Substitutions in a minibinder against a DUF3086 domain-containing protein

Target, a DUF3086 domain-containing protein from Synechococcales: MKGFQEYLGGALQDLVQSVENLELVVQPMVVQPSPLDQAADNAAAPDKPGESTPPPAVADTFRPDEELIRQTLERFLKQPDVYADPWNLRRSIDARDTALLEDWFFNQGGRGAQPSRGTRPRNILVSAALIAVIGELYGDQFQCLVLAGGPERLGEWRRGLQDALGLGREDFGPSSGIVLFERPEALVERADRLEERGEVPLILIDAAERSVDIPVLQFPLWLAFAAGPGERLDDDDLL

Starting minibinder: SKRELKDAYFGFVGAMLELFPDNQPLLYYTRNLAGKLSALFSTGASEAELDRRARAIVDEFMRLAKAEIERQKAAQ

Nothing here was measured: every structure and every effect on binding is a computed prediction.

1. N23S, in the loop after the binder's first helix, was predicted to strengthen binding relative to the starting sequence. N23 had only grazed target L22, and the smaller serine kept no lasting contact. Elsewhere, binder R31 settled against target W222, while binder L19 left target V16. The contacts at position 23 did not explain the gain. This design became the reference, the best so far and the base for further substitutions.

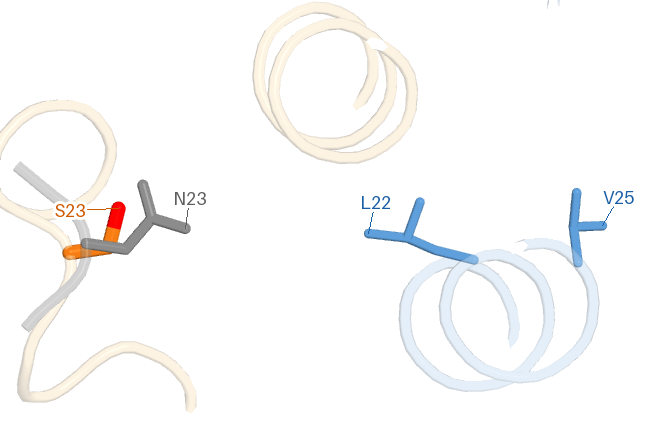
N23S near target L22 and V25, with the old side chain in gray, the new one in orange and target residues in blue. Dashes in these pictures mark polar contacts in a single prediction; the description keeps to bonds found in a majority of the models.

2. A8R, in helix 1, had a negative predicted effect. A8 had rested against target F4, and the arginine extended to Q5 and L8 as well. A long, charged side chain may be a poor match for the nonpolar surface of F4 and L8, even when it touches more of the target. A8 was retained.

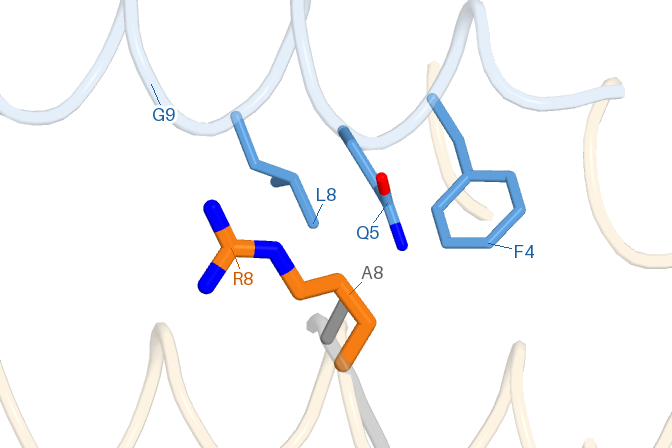
A8R with target F4, Q5, L8 and G9.

3. L27Y, in helix 2, was predicted to weaken binding greatly. The leucine had lain against target R210, whereas the tyrosine hydrogen-bonded to that residue's backbone. The binder shifted: its Q24 lost target L233, its Y28 lost target Q114, and its R31 lost a hydrogen bond to the backbone of target E209. The larger ring probably could not fit without displacing this part of the helix. The reference stood.

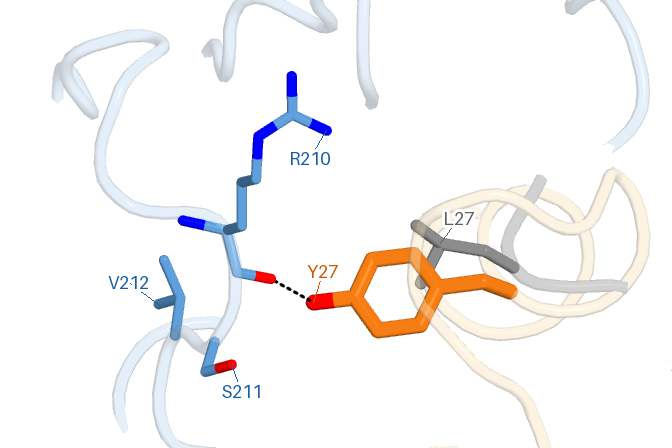
L27Y with target R210, S211 and V212, the old binder superimposed on the new pose.

4. A8V+L27V, in helices 1 and 2, made the design less likely to bind, by the model. V8 touched target Q5 in addition to F4, while the shorter V27 no longer reached target R210. Hydrogen bonds from binder K6 to target Q218 and from binder N32 to target Q108 also disappeared. Valine branches close to the backbone and suits helices less well than alanine or leucine, so either substitution could have been responsible. Neither was kept.

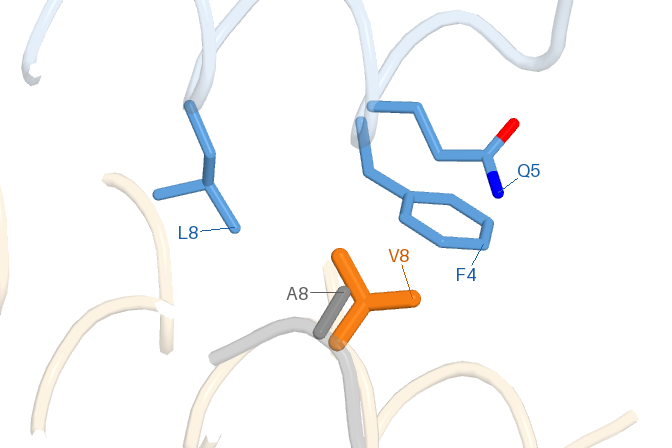
A8V with target F4, Q5 and L8.

5. P21R, in the loop between helices 1 and 2, had a positive predicted effect. Proline and arginine alike made only marginal contact with target R210, and the backbone of binder S38 lost a hydrogen bond to target R111. Removing the rigid proline may have let the loop relax, but the contacts offered no explanation. P21R joined N23S in the reference.

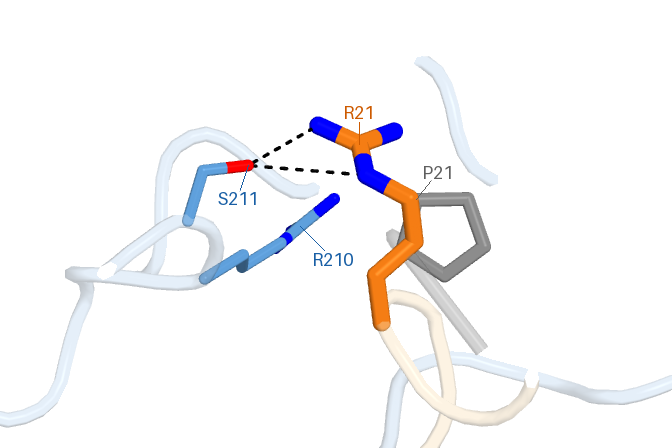
P21R with target R210 and S211.

6. M62E, in helix 3, left predicted binding about the same. The methionine had nestled against target A11, D14 and L15. The glutamate kept the L15 contact but placed its negative charge near D14, and binder F20 moved off target L15. Reduced packing and neighboring like charges would ordinarily be costly, so the contacts did not account for this tolerance. M62 stayed.

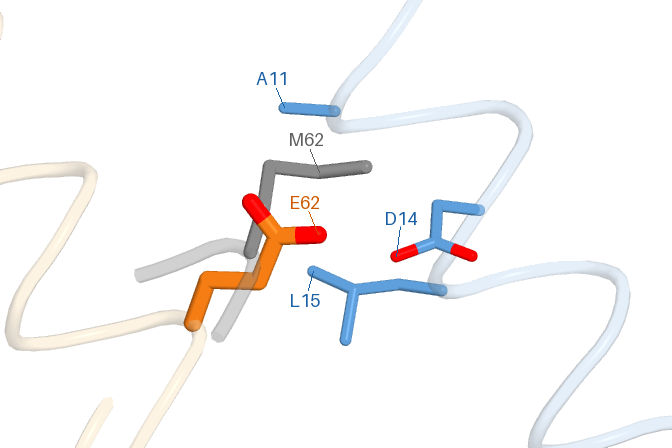
M62E with target A11, D14 and L15.

7. R31Y+R53Q, in helices 2 and 3, was predicted to strengthen binding. R31 had touched target W222 and hydrogen-bonded to the backbone of E209. Y31 gave up that bond and sat among target A113, V212, L217, W222 and A224, a nonpolar pocket well suited to an aromatic ring. Position 53 remained peripheral, brushing target P56 and A57 before and P55 after. Binder Q24 gained contact with target A226, while binder L27 left target R210 and binder S38 lost a hydrogen bond to the backbone of target Q218. Filling the pocket was the likelier source of the gain, although Y31 was not tested alone. Both substitutions entered the reference.

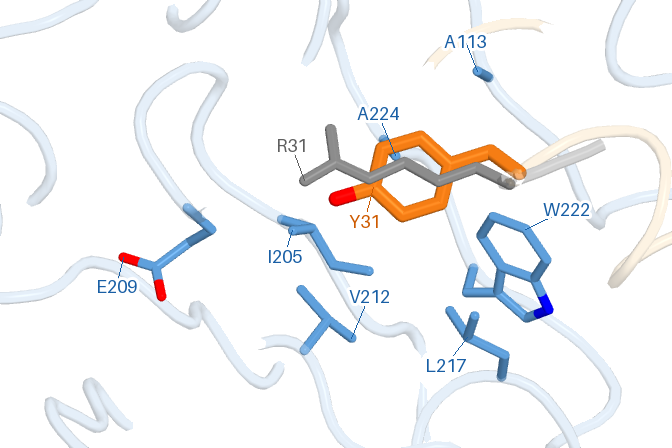
R31Y with target A113, I205, E209, V212, L217, W222 and A224.

8. With Q72V, near the end of helix 3, the predicted effect was neutral. Valine leaned on target L22 as glutamine had, suggesting that this contact did not need the amide. The pose shifted, with binder L19 reaching target V19 and binder Q76 leaving target L22. The substitution was not carried forward.

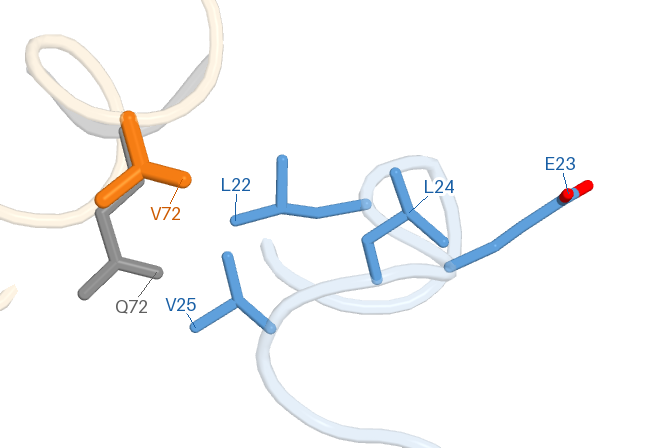
Q72V with target L22, E23, L24 and V25.

9. Q53R+K73R, both in helix 3, gave a design about as likely to bind as the reference, by the model. The restored R53 only skimmed target P54. R73 preserved the lysine's contact with target L22 and its hydrogen bond to the S18 backbone, and added another to the E20 backbone. Binder S23 and Q24 also formed hydrogen bonds with the backbone of target V25 and V26, respectively. Such bonds may gain little if they merely replace bonds to water. The reference was unchanged.

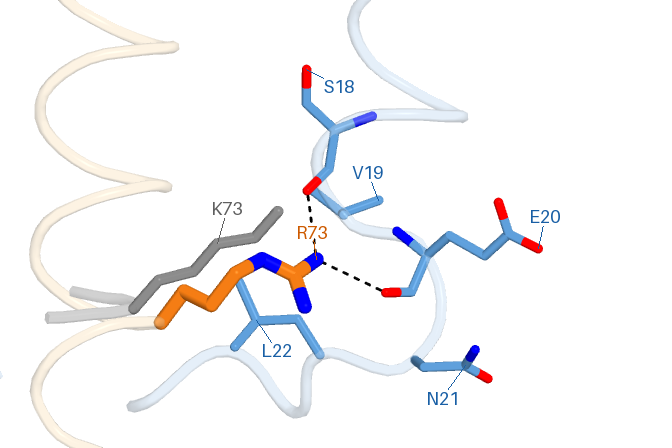
K73R with target S18, V19, E20, N21 and L22.

10. R52H, in helix 3, was predicted neither to strengthen nor to weaken binding. Neither side chain made a persistent contact with the target, which probably explained why the change in size and charge mattered so little. R52 was kept.

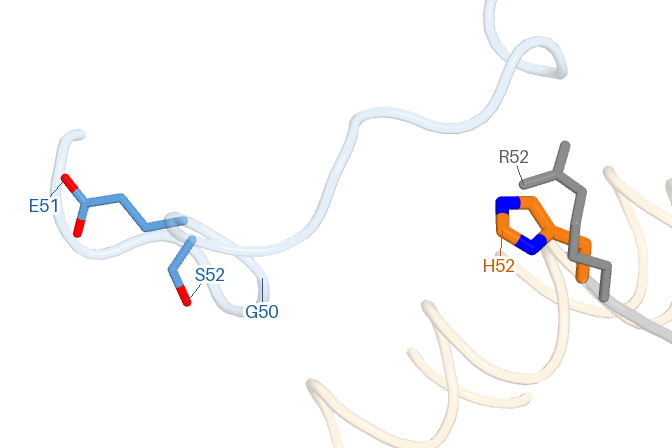
R52H with target G50, E51 and S52.

11. K6R, in helix 1, made no appreciable difference to predicted binding. Both positively charged side chains only just reached target Q218. Binder L17 picked up target L217 and binder V58 picked up target L8, without evident benefit. The reference kept its lysine.

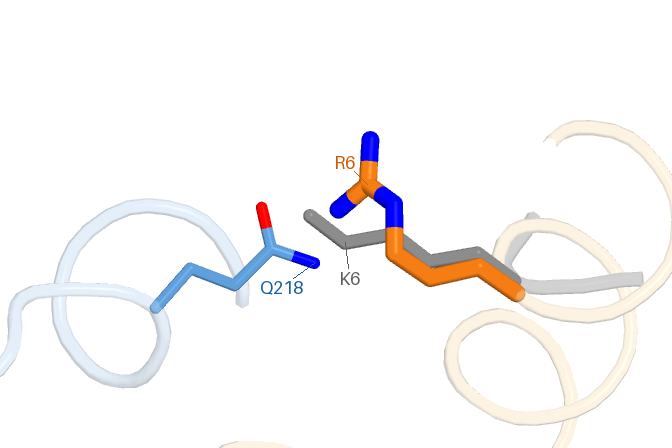
K6R with target Q218.

12. For A39L+Q53R, in helices 2 and 3, the predicted effect was negligible. L39 held the alanine's contacts with target V58 and R111 and added G109, while R53 had no stable partner. Binder L17 also met target D213. There appeared to be room for a larger nonpolar side chain at position 39, but no clear reward for using it. Neither substitution was adopted.

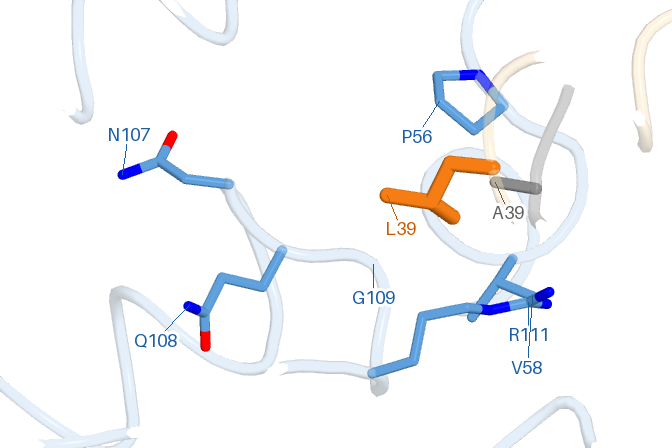
A39L with target P56, V58, N107, Q108, G109 and R111.

13. R55Q, in helix 3, left the design no more or less likely to bind, by the model. The arginine's hydrogen bond to the backbone of target G3 was lost. The glutamine still lay against target Y7 and hydrogen-bonded to it through its own backbone, so the bond to G3 seemed dispensable. R55 remained in the reference.

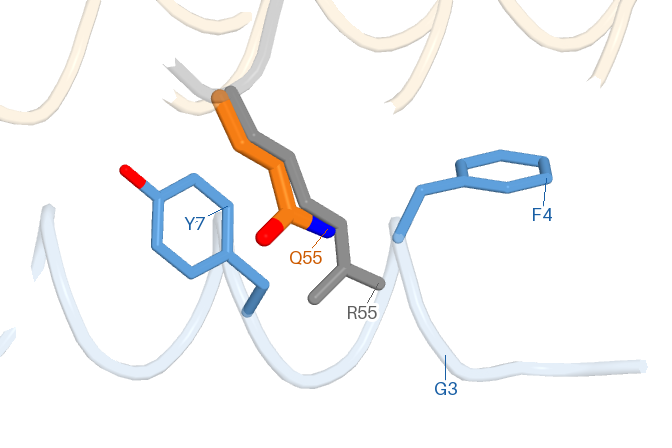
R55Q with target G3, F4 and Y7.

14. Q24M, at the start of helix 2, had essentially no predicted effect. Q24 had contacted target A226, A227, L233 and L238 and hydrogen-bonded to the A227 backbone. Methionine, lacking the amide, lost that bond and exchanged L238 for R210. The pose moved, and the backbones of binder R21 and S38 gained hydrogen bonds to target R210 and R111, respectively. Gains and losses may have canceled, and Q24 was retained.

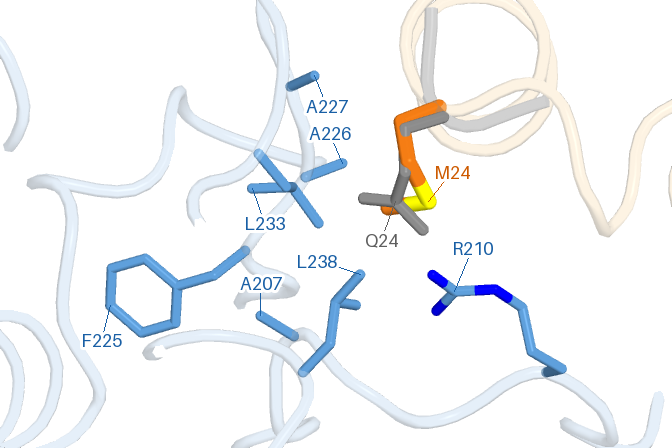
Q24M with target R210, A226, A227, L233 and L238.

15. After K6Y, in helix 1, predicted binding was level with the reference. Where lysine had scarcely reached target Q218, tyrosine both rested against it and hydrogen-bonded to it. As with K6R, binder L17 and V58 gained target L217 and L8, respectively. The similar results for three side chains suggested that position 6 contributed little. K6Y was not kept.

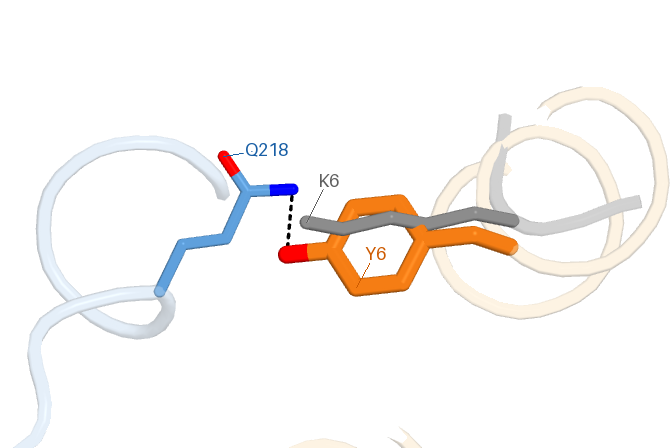
K6Y with target Q218.

The best design overall was design 7, carrying P21R+N23S+R31Y+R53Q. By the model, it was far more likely to bind than the starting minibinder, and its interface was predicted with confidence.

Final sequence: SKRELKDAYFGFVGAMLELFRDSQPLLYYTYNLAGKLSALFSTGASEAELDRQARAIVDEFMRLAKAEIERQKAAQ

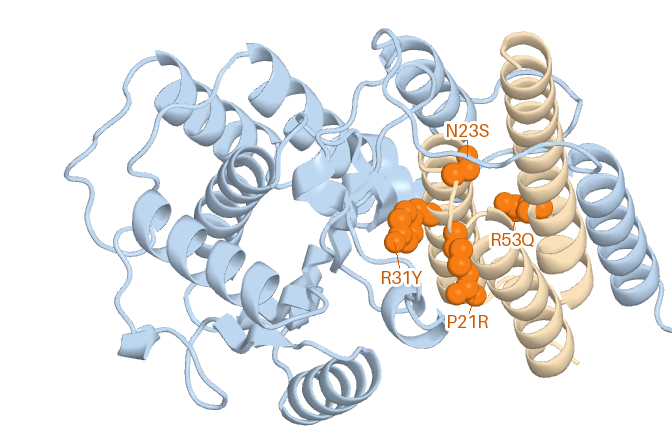
The whole final complex, with the target in pale blue, the binder in pale orange and the side chains of P21R+N23S+R31Y+R53Q as orange spheres.

The predictions favor a binder that covers two largely nonpolar regions of this target. On the first, binder L5, A8, Y9, F12, A15, M16 and F20 covered target F4, L8, A11, L12 and L15. Binder R55, V58 and D59 gathered around target Y7, and binder I69, Q72 and K73 around target L22. On the second, binder F10, V13 and L17 met target I214, Y28 spread over target A113 to P115, and Y31 filled the pocket beside target W222. Polar partners completed the interface: binder E4, D22 and K66 formed salt bridges with target K2, R210 and D14, and binder N32 and S38 hydrogen-bonded to target Q108 and R111. Most of these positions were never varied, so their importance is inferred from the modelled structure.

Among the positions tested, the predictions favor a small alanine at 8, leucine at 27, and arginine and serine at loop positions 21 and 23. They also favor an aromatic ring at 31, although it was introduced together with Q53. They disfavor arginine at 8, the pair of valines at 8 and 27, and above all a bulky tyrosine at 27. Positions 6, 24, 39, 52, 55, 62, 72 and 73 tolerated the substitutions tried without benefit, so an extra hydrogen bond or contact was not in itself a sign of stronger predicted binding.